User: My target is an Acidianus protein containing a type IV restriction endonuclease Mrr domain, and this sequence may be just one domain. Where does my nanobody sit?

Target: MKINDLTRIIEDLGFHIERIENIERGIRIFIKENFYIDIIEENNEWILYYVRKVECKNLHLIREKIKKRNQEILNRGYITGIYFLSNSCNIVVVKKLKNGKDEKLWDEYFNMIKIADLVT

Starting nanobody: QVQLQESGGGLVQPGGSLRLSCAASGFTFDDYGMSWVRQAPGEGREWVSYILSGSGFTYYARSVKGRFTIARDNVKNTLYLLMDSLKSDDTAVYYCARVDLFTTPRDDNLHWGQGTQVTVSS

Computed backbone of the complex, before any changes:
């Protein structure tokens, strides 16, 4: 995945990119709206991550909202969970995608943002 | 059944302002994201703006960012588009649409209203 193509997709979603970092096997893009996304290449597949901080006191409510919709989310190939990262609680949405379908990345990240919004 | 009814379009001079409204019924309005899409004569549909259900985060196409504001009133089940600094390129039929969890604004299968015409005449 070329960095320019990914940045174009994020801007087309209406977000402002704060900074971009290379990570092992991928790219991390920090978004001014206080989340980041990763795209990681593994075994001819892309693993897409959406990560946003949440208040740790809200974890019980978030878990209940995930549980309510989890079967629908899983059936569409998304995994949603809460992880303690960088000394904070985070909602994380993950999707594995076959390599070479760049035009679908906009749709995938849009769906991942909607999932995170719904459960938080 | 989902019903969406747009209003508030009209003829306006460049630099002018309009407020579009969309009355929604037939579904639990609060549970869905909502969007505005427009179609100019002889062109394809262009997404304009989205507002998500939970956080209320708003998103705008580059061509309208800073000039248009999307808003929703969950008590009145109404979606709004406030359009400022209108340009001739904004001339189009404007549709509101419901955004389902796994449907994107780029899909042809959105639930749409009948549209309201906006004409910016120099």
């Amino acid at each position: 995945m070329k960095i320019n193509d990914l940045t174009r997709i994020i801007e087309d979603l209406g977000f402002h990119i704060e900074r971009i970092e290379n990570i092992e096997r991928g790219i991390r893009i920090f978004i001014k709206e206080n989340f980041y996304i990763d795209i990681i290449e593994e075994n001819n597949e892309w693993i897409l991550y959406y990560v946003r901080k949440v208040e740790c006191k809200n974890l019980h409510l978030i878990r209940e909202k995930i549980k309510k919709r989890n079967q629908e989310i899983l059936n569409r190939g998304y995994i949603t969970g809460i992880y303690f990262l960088s000394n904070s609680c985070n909602i994380v949405v993950v999707k594995k995608l076959k390599n070479g379908k760049d035009e679908k990345l906009w749709d995938e990240y849009f769906n991942m943002i909607k999932i995170a919004d719904l459960v938080t | 059944q989902v019903q969406l009814q747009e209003s508030g379009g009209g003829l306006v001079q460049p630099g002018g302002s309009l407020r579009l409204s969309c009355a929604a019924s037939g579904f639990t309005f609060d549970d869905y994201g909502m969007s505005w899409v427009r179609q100019a004569p002889g062109e394809g549909r262009e997404w304009v703006s989205y507002i998500l259900s939970g956080s209320g985060f708003t998103y705008y196409a580059r061509s309208v960012k800073g000039r248009f504001t999307i808003a929703r009133d969950n008590v009145k089940n109404t979606l709004y588009l406030l359009m400022d600094s209108l340009k001739s390129d904004d001339t189009a039929v404007y549709y509101c649409a419901r955004v389902d969890l796994f449907t994107t604004p780029r899909d042809d299968n959105l639930h749409w209203g009948q549209g309201t015409q906006v004409t910016v005449s120099s």

Expert: It covers a mostly helical surface, centred on the target's Trp106, Asp107, Phe110, Lys114 and Asp117. Numbering runs sequentially along each chain, without an antibody scheme. All structures and changes in binding here are computed, not measured.

User: What does R106S do as a first step?

Expert: R106S ranks worse than the start. The binder's Arg106, in CDR3, lies against the target's Trp106 and forms a salt bridge with its Asp107. Serine is probably too short to replace that arrangement and has no charge, though the variant has no reliable pose to check.

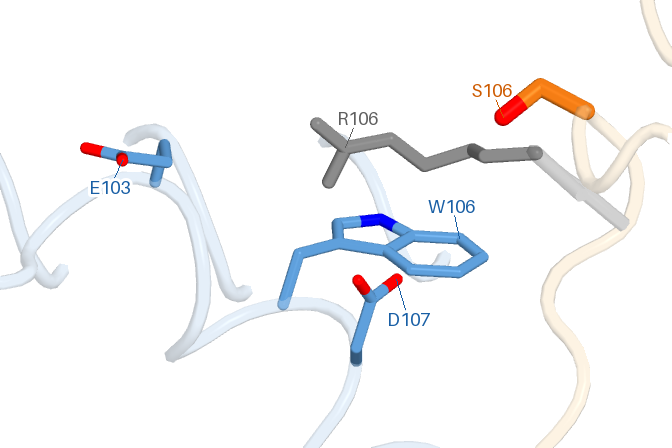
R106S laid onto the earlier pose, with the old side chain gray, the new one orange, and the target's Glu103, Trp106 and Asp107 blue. Each close-up shows one of several predicted models, with close polar atoms joined by dashes; the text follows the consensus of the predictions, so the two can differ.

User: And Y50N, in CDR2?

Expert: Y50N leaves predicted binding about the same, so the starting design stays. Asparagine touches the target's Phe110, as tyrosine does. The binder's Tyr59 also reaches that ring, and its Phe57 meets the target's Glu33, perhaps offsetting the smaller side chain.

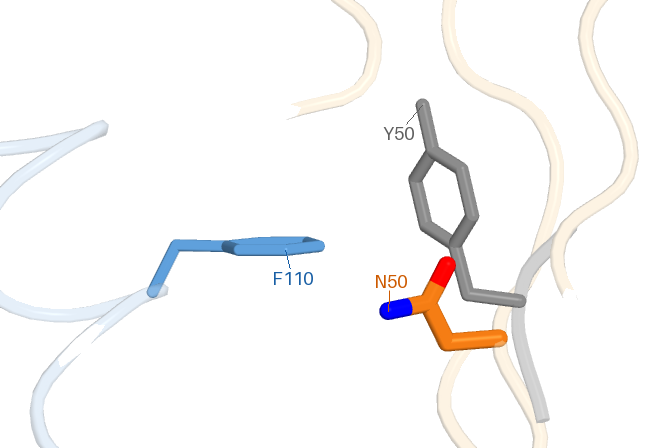
Y50N beside the target's Phe110.

User: What about P105L?

Expert: The predicted effect of P105L is negative. This CDR3 proline rests against the target's Trp106 and Phe110. The leucine variant cannot be placed reliably, but proline's rigid ring may shape the loop to fit those aromatic residues.

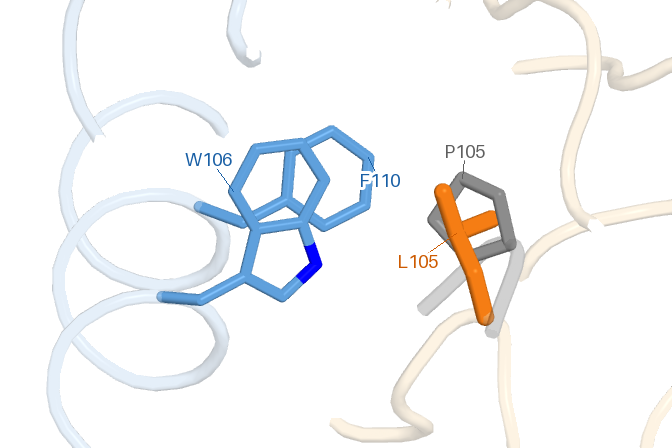
P105L with the target's Trp106 and Phe110.

User: How does L101N/R106S fare?

Expert: L101N/R106S is a poorer predicted binder, with an uncertain pose. In CDR3, Leu101 nestles among the target's Lys114, Ile115 and Leu118, a largely greasy patch that probably suits asparagine less. However, R106S already hurts alone, so the share due to L101N is unknown.

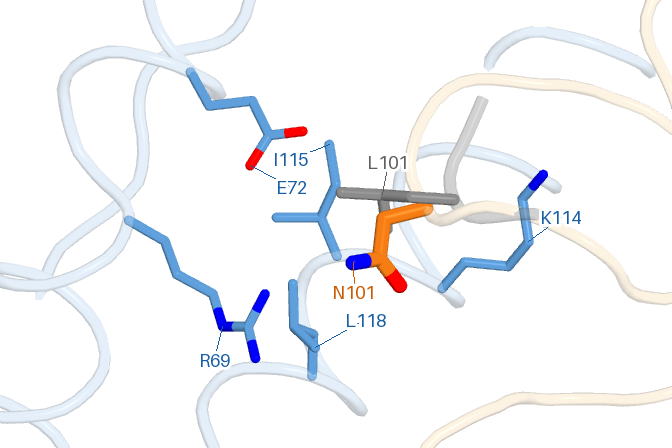
L101N among the target's Arg69, Glu72, Lys114, Ile115 and Leu118.

User: What happens with G54S/F57R?

Expert: With G54S/F57R the modelled interaction gets stronger, and both CDR2 edits carry forward. Phe57 has no steady partner, whereas Arg57 forms a salt bridge with the target's Asp117, despite the like charge of the target's Arg52 nearby. Ser54 loses glycine's backbone hydrogen bond to that aspartate and only grazes the target's Leu118. The new charge pair is the likelier cause, but this step cannot separate the edits.

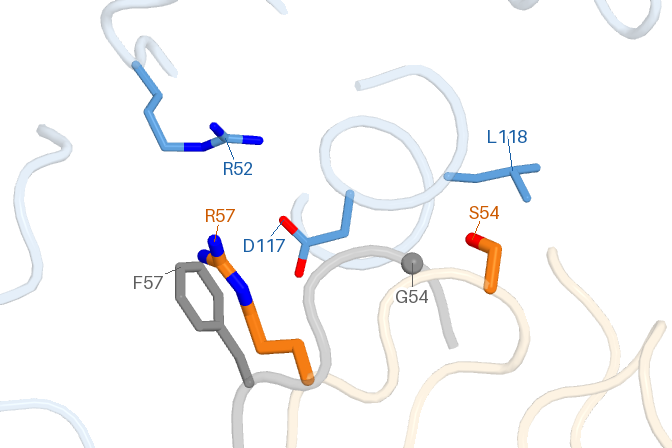
G54S/F57R near the target's Arg52, Asp117 and Leu118.

User: And T103S, in CDR3?

Expert: T103S ranks better and becomes the best design so far. Both residues hydrogen-bond to the target's Lys114 through their backbone. Elsewhere, the binder's Leu52 gains contact with the target's Lys114 and Leu118, and the binder's Lys65 with the target's Gly14. Removing a methyl group may let the nanobody settle differently.

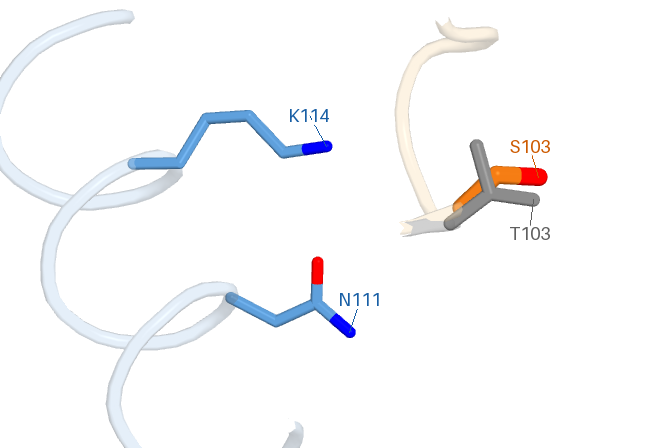
T103S with the target's Asn111 and Lys114.

User: What does D100I do?

Expert: D100I is predicted to bind far more weakly. Asp100, in CDR3, uses its backbone to hydrogen-bond to the target's Lys114, and the variant yields no dependable pose. That contact doesn't explain the loss, though the aspartate side chain might support the loop's shape.

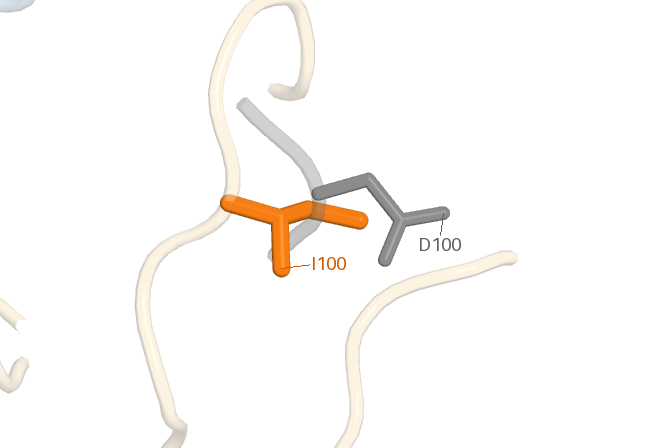
D100I, with no target residue close enough to be drawn.

User: How about R106F?

Expert: R106F ranks far worse. Arginine's contacts with the target's Trp106 and Asp107 disappear, and phenylalanine finds no lasting partner. The binder's framework Trp47 also loses the target's Phe110. A purely hydrophobic ring seems ill suited to a spot beside an aspartate.

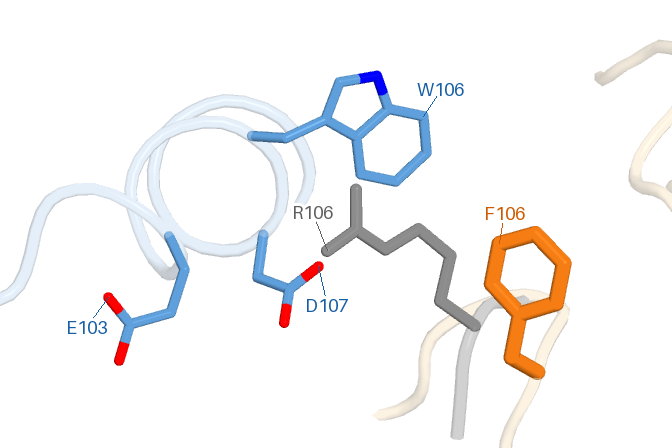
R106F beside the target's Glu103, Trp106 and Asp107.

User: And R106H?

Expert: The modelled interaction gets weaker with R106H, so arginine stays. Histidine still leans on the target's Trp106, but offers the neighbouring Asp107 a hydrogen bond in place of a salt bridge. Keeping a polar link may be why it costs less than phenylalanine.

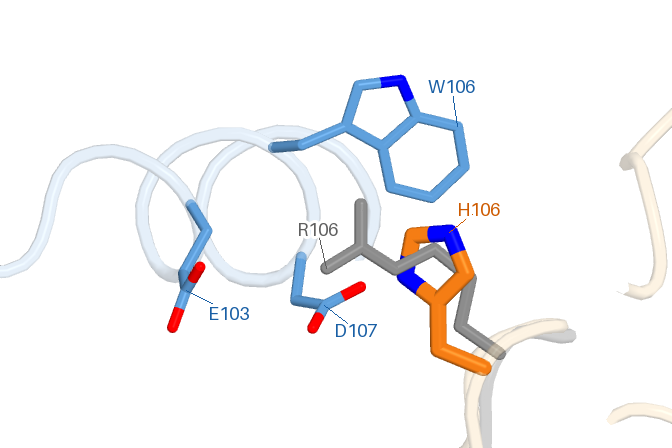
R106H beside the target's Glu103, Trp106 and Asp107.

User: What comes of Y50F?

Expert: Y50F ranks about level with the best design so far and is not kept. Either ring lies against the target's Phe110 and Lys114, suggesting that the tyrosine hydroxyl adds little.

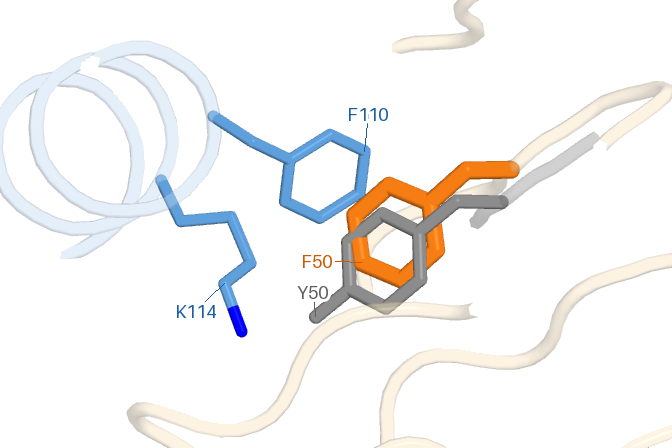
Y50F with the target's Phe110 and Lys114.

User: What about the reversal R57F?

Expert: R57F makes a much poorer predicted binder. The salt bridge to the target's Asp117 goes, and phenylalanine makes no consistent contact in return. Because the binder keeps Ser54, this step isolates Arg57 and supports its role in the earlier paired gain.

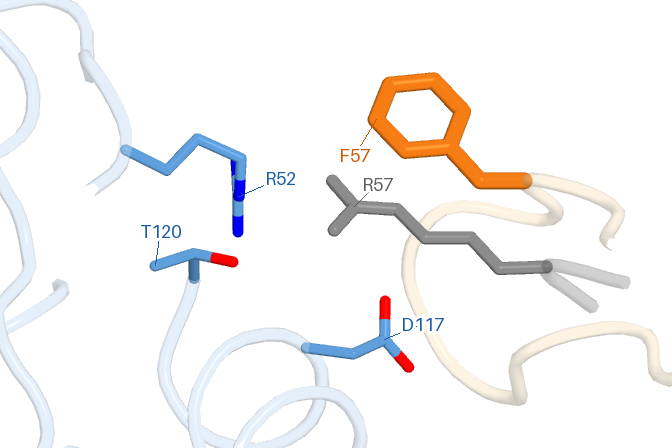
R57F near the target's Arg52, Asp117 and Thr120.

User: And S103F/R106H?

Expert: The predicted effect of S103F/R106H is strongly negative, and no trustworthy pose emerges. Beforehand, Ser103 bonds through its backbone to the target's Lys114, while Arg106 pairs with the target's Asp107. R106H alone costs less, so phenylalanine probably adds harm, perhaps by crowding the loop.

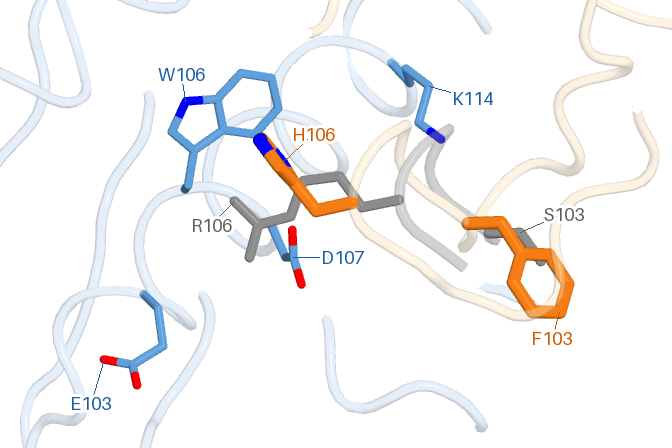
S103F/R106H with the target's Glu103, Trp106, Asp107 and Lys114.

User: How does L101I do?

Expert: Predicted binding is essentially unchanged by L101I, and leucine stays. Isoleucine keeps the contact with the target's Leu118 and adds packing and a backbone hydrogen bond to its Lys114. The binder's Asp100 also pairs with the target's Arg76. These extra contacts bring no clear benefit, and either branched hydrophobic residue seems to fit.

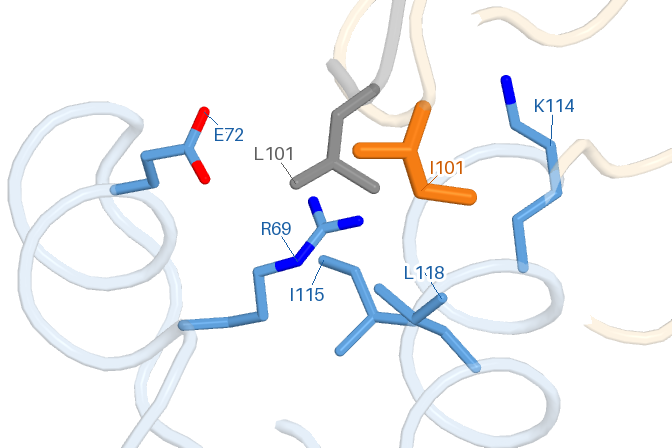
L101I among the target's Arg69, Glu72, Lys114, Ile115 and Leu118.

User: What about S53P, in CDR2?

Expert: S53P is predicted to bind more tightly and carries forward. Serine and proline both merely brush the target's Leu118, so the contacts don't explain the gain. Proline might steady the loop in a useful shape.

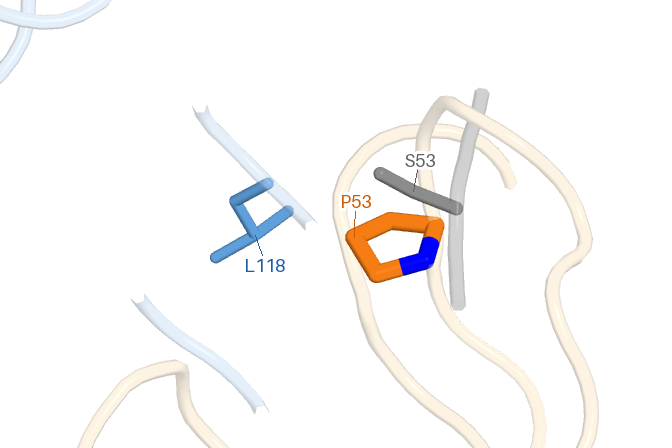
S53P near the target's Leu118.

User: And Y50M?

Expert: Y50M ranks far worse. Methionine still touches the target's Phe110 and Lys114, but the binder's Leu52 loses that lysine, and its Phe102 loses a backbone hydrogen bond to the target's Asn111. Other contacts form, so the cause is unclear. Losing the ring is an incomplete explanation, since asparagine is tolerated in the starting design.

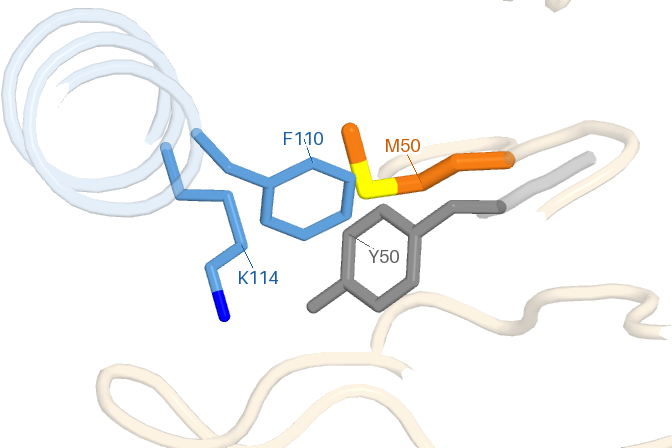
Y50M with the target's Phe110 and Lys114.

User: Which design is best overall?

Expert: The one carrying S53P/G54S/F57R/T103S. It ranks far better than the start, though confidence in its predicted interface is only moderate.

Its sequence: QVQLQESGGGLVQPGGSLRLSCAASGFTFDDYGMSWVRQAPGEGREWVSYILPSSGRTYYARSVKGRFTIARDNVKNTLYLLMDSLKSDDTAVYYCARVDLFSTPRDDNLHWGQGTQVTVSS

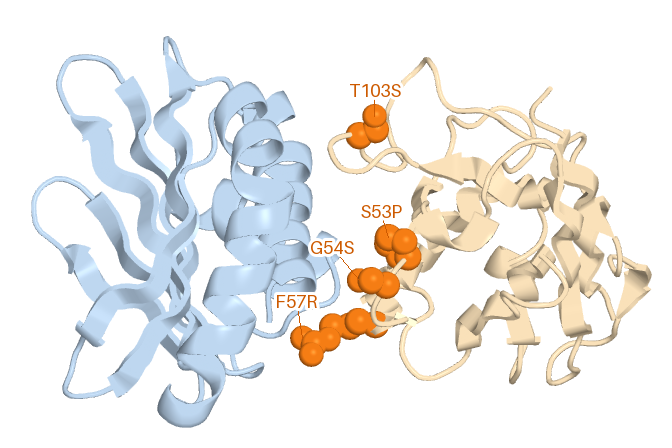
The final complex, with the target pale blue, the binder pale orange, and side chains that differ from the start as orange spheres.

User: So what does this target want from a binder?

Expert: The predictions favor arginines at binder positions 57 and 106, pairing with the target's Asp117 and Asp107. Between them, the binder's Trp47, Tyr50 and Pro105 cover the target's Trp106 and Phe110 patch, while the CDR3 backbone hydrogen-bonds to the target's Lys114. The binder's Phe102 lies against the target's Ile73, Tyr78 and Ile115, and framework Arg62 and Lys65 pair with the target's Glu11 and Glu33, though no edit tests these three.

In the binder's loops, the predictions also favor proline at 53 and 105, aspartate at 100, a small serine at 103, leucine or isoleucine at 101, and tyrosine or phenylalanine at 50. They argue against replacing either key arginine, and against methionine at 50, isoleucine at 100, leucine at 105 and probably bulk at 103.